The binder covers a largely nonpolar stretch of β-strands and neighbouring loops on its target, a cupin domain-containing protein. Valines and leucines line this surface, with prolines and a few charged residues around them.

Target sequence: MSSHPHLVHEPTLPWTEVTQGPRVSYRRKQLGAAAKGQKLGCSLMELAPGKHAFPLHFHLANEEAYFILSGTGCVRLGDTSLPVKAGDYVALPIGPTGAHQLVNDGTETLRYLAFSTMVEPDVMVYPDSKKVCVTAGSAPGGDKAARTLYTVLPLSAEVDYWSGEER

Starting minibinder, 65 residues: SQFAKLSREELVQLIDQVERYQAFQAENGDPDDPDDPDSPNSVNGQLARSLLPRLQQALRDFDAQ

Modelled complex:
């Protein structure tokens, strides 16, 4: 049975699996892209117990959201940490009030939808690791191969006011 | 420059994003509390202050070509 180009049945899609160090492990299906979405990113996400997908961060141009399908976890959200469970919706606005990291601190697979606007270019801020990332060419939920810029800049511990002015 | 691949429009949009964020911090943050994530003196404010001049220099470099 042929599907409509804007309708996707997620079990037919392959998982993309990512592991990075001891705590980053996730698998993802980009549902929005698979269904030819244009401005709204949506990924099906799964985290194994003890894992997370991304460091704590927020965006300057893109709002995100999570909807928890099954399992439990903990979301760092702004300056707080909150438990999450199936049926929870988490809004992740632009700016530090939307700073977030979802962690599976439970014993079962944490399964959720991750939504985003798809604005480019964008700045991402990582308060824990004191760095920023500037991206262009691709947006959250978009094709990484289309990315024209993905550069990560650390916070300098100290910058003289006249730095770059021939001190 | 790390930003050499950006178009002029992309540079302008990034500068605007960072400037709007700094304006938000100035309006909503407590400058005397660096643990307030909205403070211009927080880690987030320091990161914005570090990034903005680099984007502005990249725009000047673009316009000088």

Near the binder's N-terminus, Phe3 and Leu6 rest on target Leu149. Helix 1 brings Leu14, Gln17 and Tyr21 to a surface that includes target Pro121, Val134 and Leu60, while helix 2 lays Val43, Leu47 and Leu51 along target Pro127 to Val134. All structures and outcomes here come from computation, and no affinity has been measured. Each mutant is compared with the parent sequence, meaning the best design so far.

## Mutant 1: L47I

L47I, in helix 2, gives a poorer predicted binder and is dropped. Leucine contacts target Lys130, Lys131, Val132 and Leu155; isoleucine trades Lys131 for Val125. Elsewhere, binder Phe24 gains target Pro96 and binder Leu14 loses target Asp122. Leucine and isoleucine are similarly hydrophobic, so shape probably makes the difference.

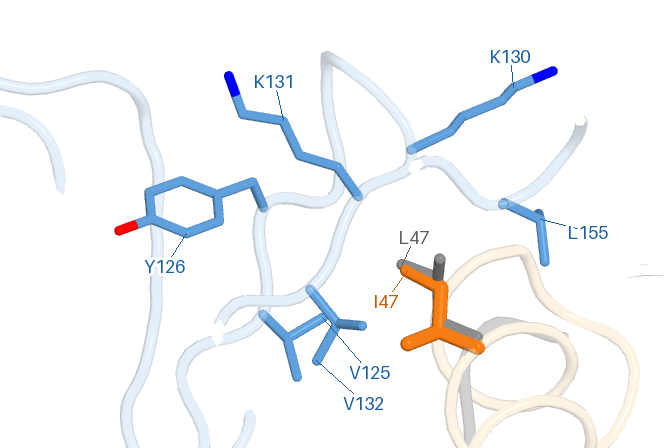
L47I, with the old side chain gray, the new one orange and target residues, including Val125 and Lys131, blue. Dashes in these pictures mark polar contacts in a single prediction; the text counts only contacts that most of the models share.

## Mutant 2: V43P

With V43P, in helix 2, the design is less likely to bind, by the model. Proline keeps target Lys130 but exchanges Pro127 for Leu155. That lost contact, or proline's constrained backbone, may be responsible. Valine stays.

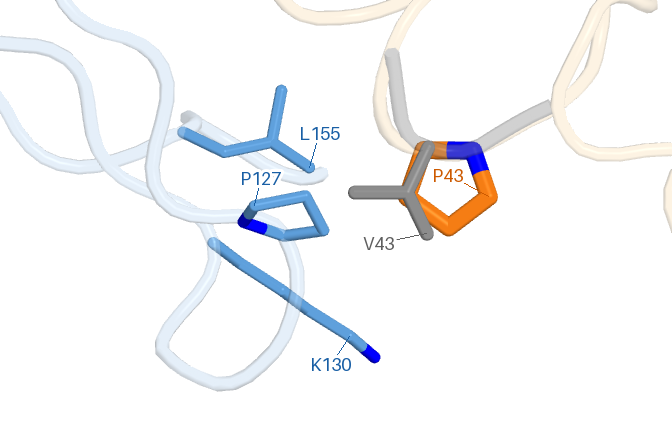
V43P beside target Pro127, Lys130 and Leu155.

## Mutant 3: E10Q and F24W

Together, the helix 1 replacements E10Q and F24W make a better predicted binder, and both enter the parent sequence. Gln10 keeps the contact with target Pro121 and adds a hydrogen bond to Glu120, which glutamate may have repelled. Trp24 reaches target Pro96 and Thr97, whereas the smaller phenylalanine has no consistent partner. Either replacement, or both, could account for the gain.

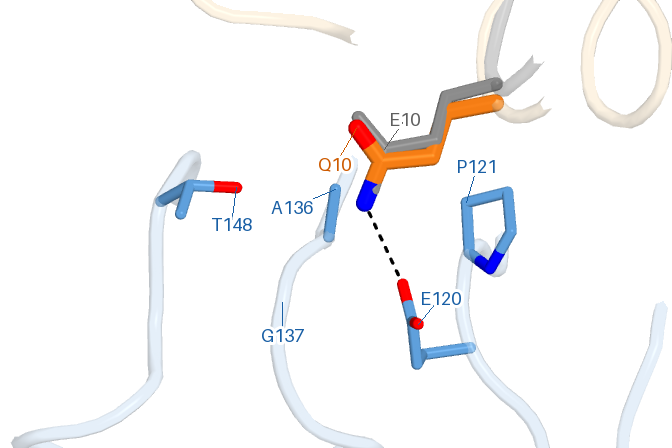
E10Q near target Glu120 and Pro121.

## Mutant 4: A4S

A4S leaves predicted binding about the same and is not kept. Neither alanine nor serine makes a lasting target contact from this N-terminal loop position.

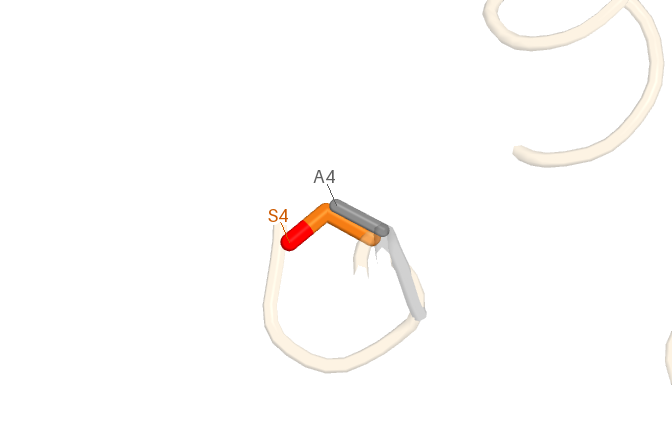
A4S, with no target residue close enough to draw.

## Mutant 5: L51W

A far poorer predicted binder results from L51W, in helix 2, so leucine stays. It sits against target Val123 and Val134, whereas tryptophan meets only Leu153. Binder Phe3 also loses target Val134 and Leu149, and binder Leu47 loses target Lys130. The large ring apparently fits badly and disturbs its neighbours.

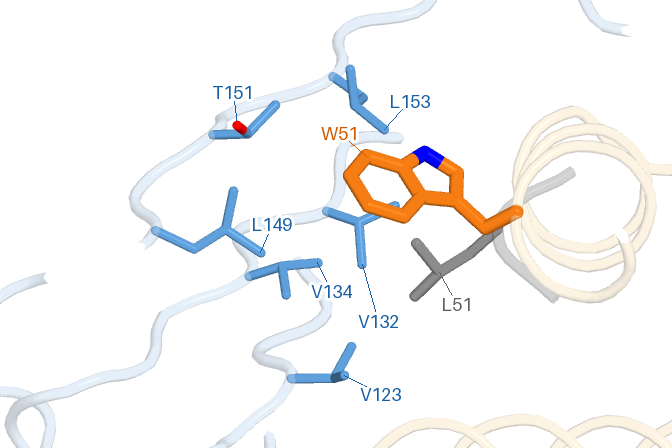
L51W among target Val123, Val134 and Leu153.

## Mutant 6: Y21F and L51K

Combining Y21F in helix 1 with L51K in helix 2 makes binding far less likely, by the model, and neither is kept. In the parent sequence, Tyr21 contacts target Phe58, Leu60 and Pro96; the mutant cannot be placed reliably. Putting lysine's charge against the target's valines is plausibly costly, but its effect cannot be separated from losing the tyrosine hydroxyl.

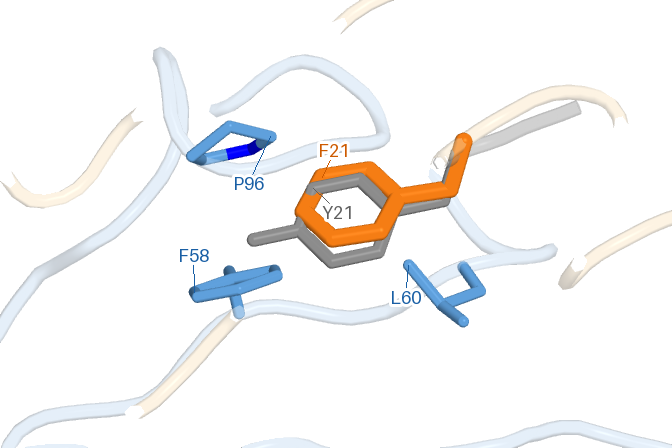
Y21F laid onto the parent's pose, near target Phe58, Leu60 and Pro96.

## Mutant 7: D38K

D38K, in the loop between the helices, yields a better predicted binder and is carried forward. Both side chains only graze target Pro96, though binder Leu14 regains target Asp122. The charge reversal may improve electrostatics or loop shape, but the local contacts do not explain the gain.

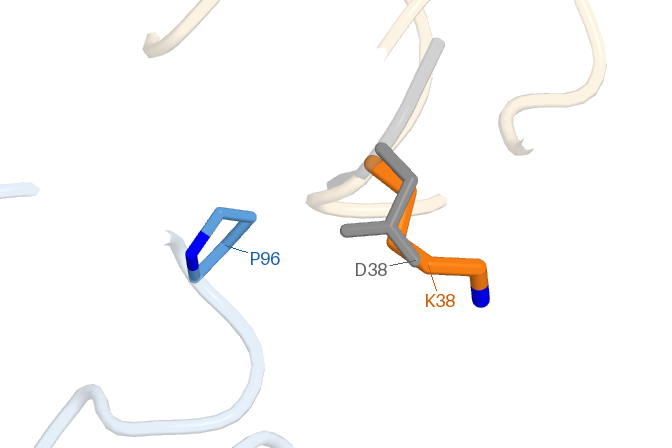
D38K beside target Pro96.

## Mutant 8: L6Y

By the model, L6Y is far less likely to bind, and it is discarded. Leucine reaches from the N-terminal loop to target Leu149, while the mutant has no dependable docked arrangement. A rigid aromatic ring with a polar tip may fit this spot poorly.

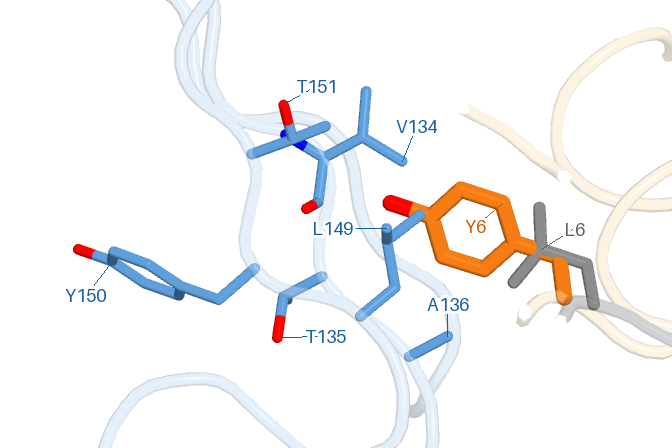
L6Y laid onto the parent's pose, near target Val134 and Leu149.

## Mutant 9: K5R

K5R is about as good a predicted binder as the parent sequence, which stands. This loop replacement preserves both the positive charge and the marginal contact with target Thr148.

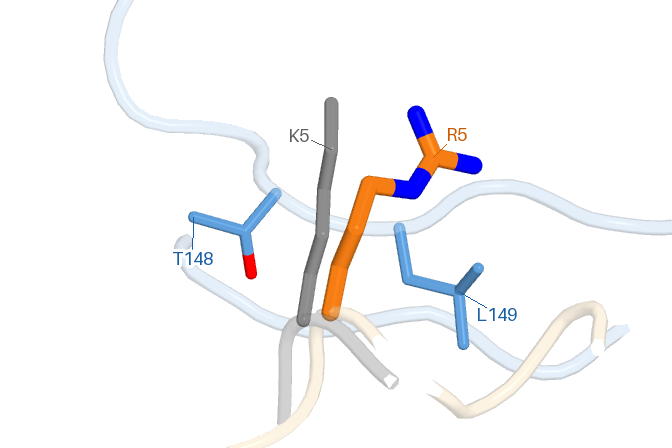
K5R near target Thr148 and Leu149.

## Mutant 10: Y21F and L51K

Y21F and L51K, now on a parent sequence carrying Lys38, again give a far poorer predicted binder and are dropped. No reliable complex emerges to show what becomes of the contacts of binder Tyr21 and Leu51, and the two effects remain entangled.

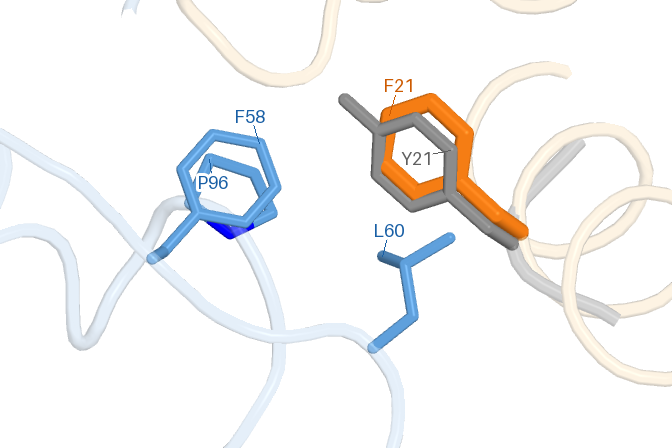
Y21F overlaid on the parent's pose, with target Phe58, Leu60 and Pro96.

## Mutant 11: A4S

On the current parent sequence, A4S is about equally likely to bind, by the model. The added hydroxyl finds no regular partner on the target, and alanine remains.

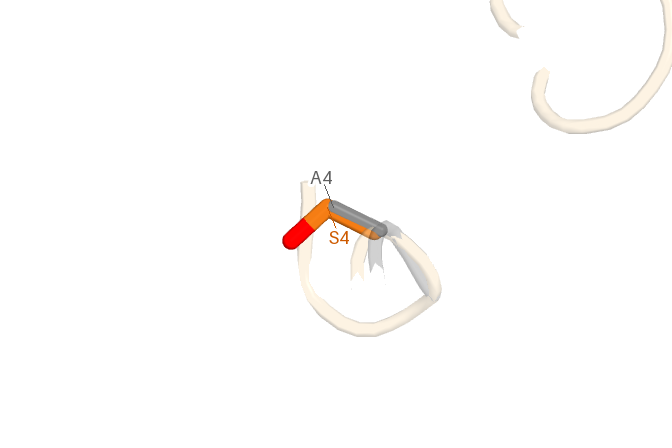
A4S, with no target residue within drawing range.

## Mutant 12: Q25S

Q25S, in helix 1, makes binding more likely, by the model, and joins the parent sequence. Neither residue holds a target contact, but binder Lys38 now lies against target Thr97. The benefit seems indirect: perhaps the smaller side chain lets the binder's loop settle closer.

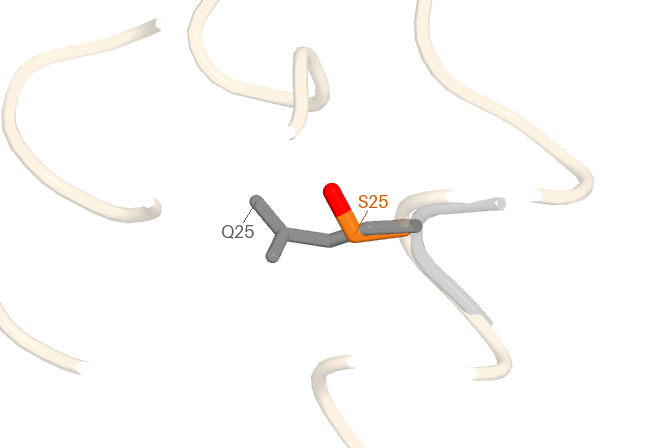
Q25S, with no target residue near enough to show.

## Mutant 13: L6R

The loop replacement L6R produces a far poorer predicted binder and is set aside. Leucine's nonpolar contact with target Leu149 gives way to an uncertain placement of the whole binder. Arginine, like tyrosine, is larger and more polar, suggesting that this site prefers a compact hydrophobic residue.

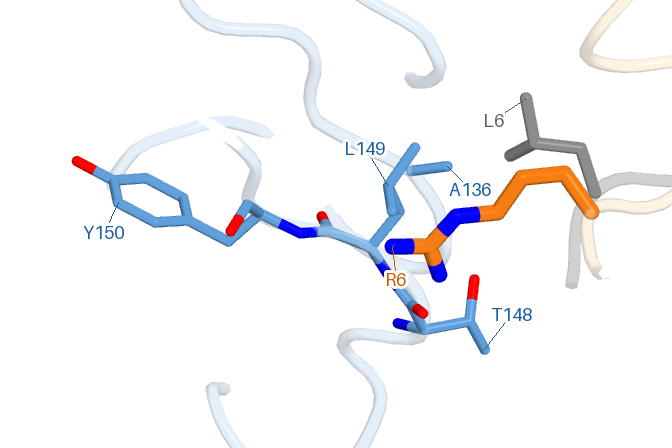
L6R laid onto the parent's pose, near target Thr148 and Leu149.

## Mutant 14: L47H

Binding is far less likely with L47H, by the model, so leucine remains. Histidine gains target Val125 and a hydrogen bond to the Lys131 backbone, but loses Val132. Binder Leu14 and Asn44 also lose target Asp122 and Pro127, respectively. The hydrogen bond apparently cannot make up for leucine's nonpolar fit, which even isoleucine seems not to reproduce.

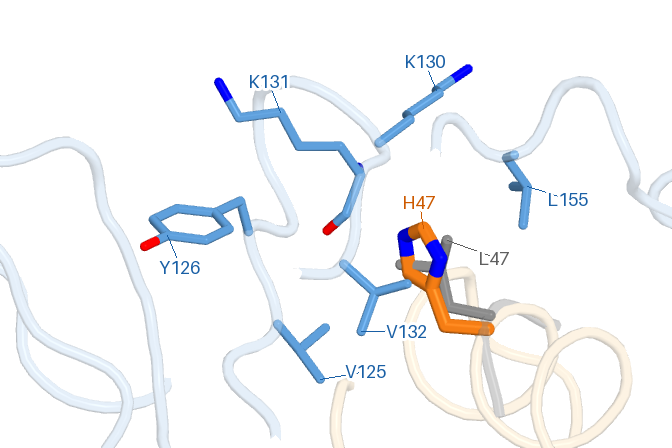
L47H among target Val125, Lys131 and Val132.

## Mutant 15: Q2E

Predicted binding is essentially unchanged by Q2E, which is not adopted. Either residue merely brushes target Leu149, Thr151 and Leu153 from the N-terminal loop, so the new charge probably stays in solvent.

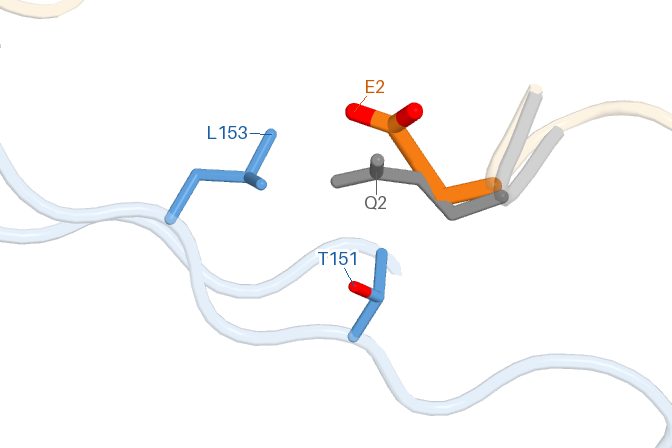
Q2E near target Thr151 and Leu153.

## Mutant 16: Q46L

Q46L, in helix 2, is a comparable predicted binder, and glutamine stays. Both side chains lean on target Leu155, so the extra hydrophobicity brings no new partner.

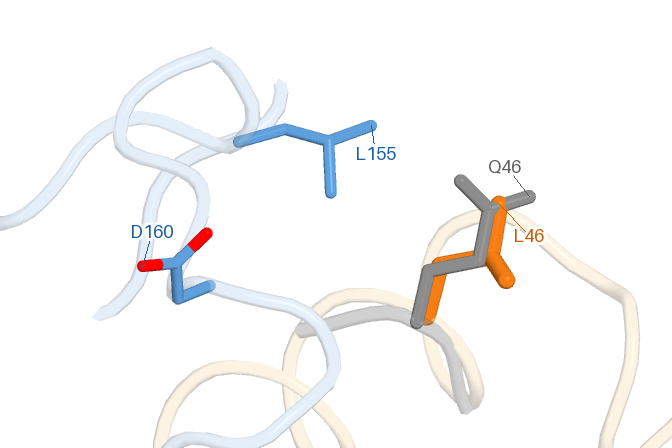
Q46L near target Leu155 and Asp160.

## Mutant 17: V43E

V43E is a far poorer predicted binder and is discarded. Glutamate forms a salt bridge with target Lys130 but gives up Pro127. Binder Asn44 loses that proline too, and binder Lys38 loses target Thr97. The ion pair seems not to repay the lost packing; as with V43P, leaving target Pro127 accompanies a worse result.

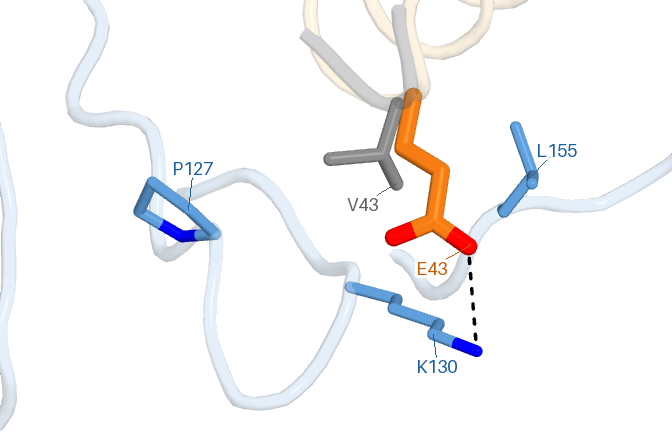
V43E beside target Pro127, Lys130 and Leu155.

## Mutant 18: Q13K and R54I

With Q13K in helix 1 and R54I in helix 2, binding is about as likely as before, by the model, and neither is kept. Lys13 retains glutamine's contact with target Pro121, and position 54 remains peripheral. Binder Phe3 picks up target Thr151 and Leu153 without evident net benefit.

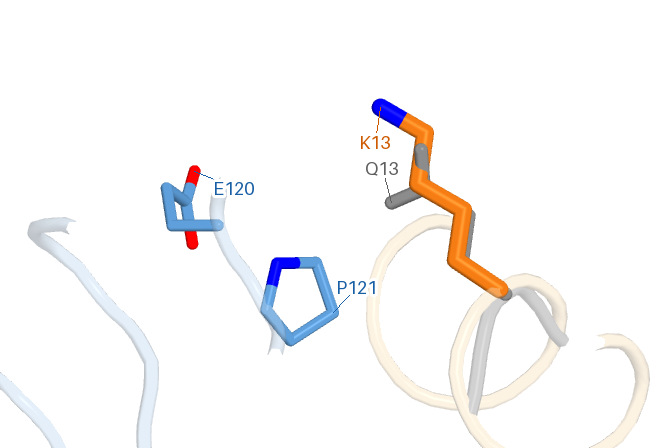
Q13K near target Glu120 and Pro121.

## Mutant 19: Q10W

Q10W, in helix 1, leaves the design far less likely to bind, by the model, so glutamine stays. It contacts target Pro121 and hydrogen bonds to Glu120, whereas the mutant has no trustworthy placement. Tryptophan may sacrifice that bond and crowd the target's loop.

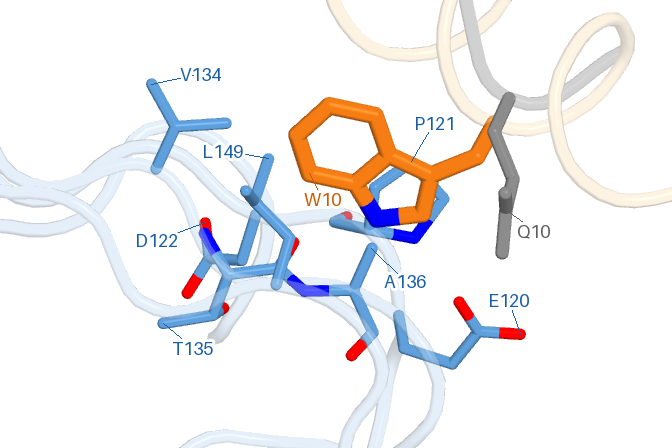
Q10W laid onto the parent's pose, near target Glu120 and Pro121.

## What the target favors

The best design carries E10Q, F24W, Q25S and D38K. It is a far better predicted binder than the starting design, with a confidently modelled interface.

Final sequence: SQFAKLSREQLVQLIDQVERYQAWSAENGDPDDPDDPKSPNSVNGQLARSLLPRLQQALRDFDAQ

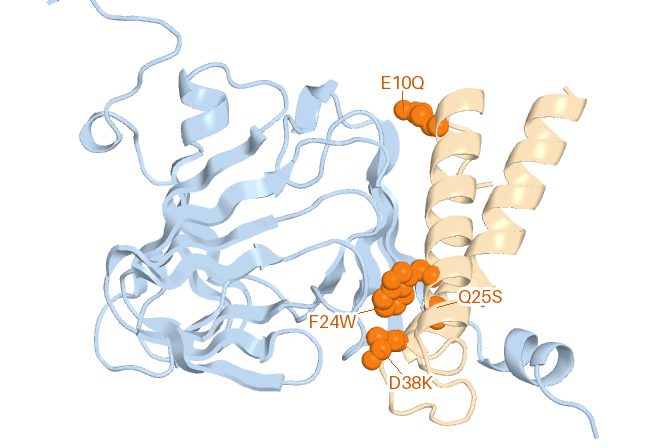
The final complex, with the target pale blue, the binder pale orange and side chains that differ from the start as orange spheres.

The predictions favor an interface carried by compact aliphatic side chains: binder Leu6 on target Leu149, Val43 on target Pro127, Leu47 on target Val132, and Leu51 on target Val123 and Val134. Binder Phe3, Leu14 and Tyr21 add packing, and Gln17 hydrogen bonds to the backbone of target Pro121, though none of these is varied alone.

Around that core, they favor glutamine at binder position 10, beside target Glu120, and tryptophan at 24, over target Pro96 and Thr97, a benefit seen only as a pair. Serine at 25 and lysine at 38 also help, possibly indirectly. The replacements tried at binder positions 2, 4, 5, 13, 46 and 54 make little difference. The predictions argue against bulky rings at 6, 10 and 51, charge at 6 and 43 (and possibly 51), proline at 43, and isoleucine or histidine at 47. On this surface, they favor preserving nonpolar fit over trading it for a hydrogen bond or salt bridge.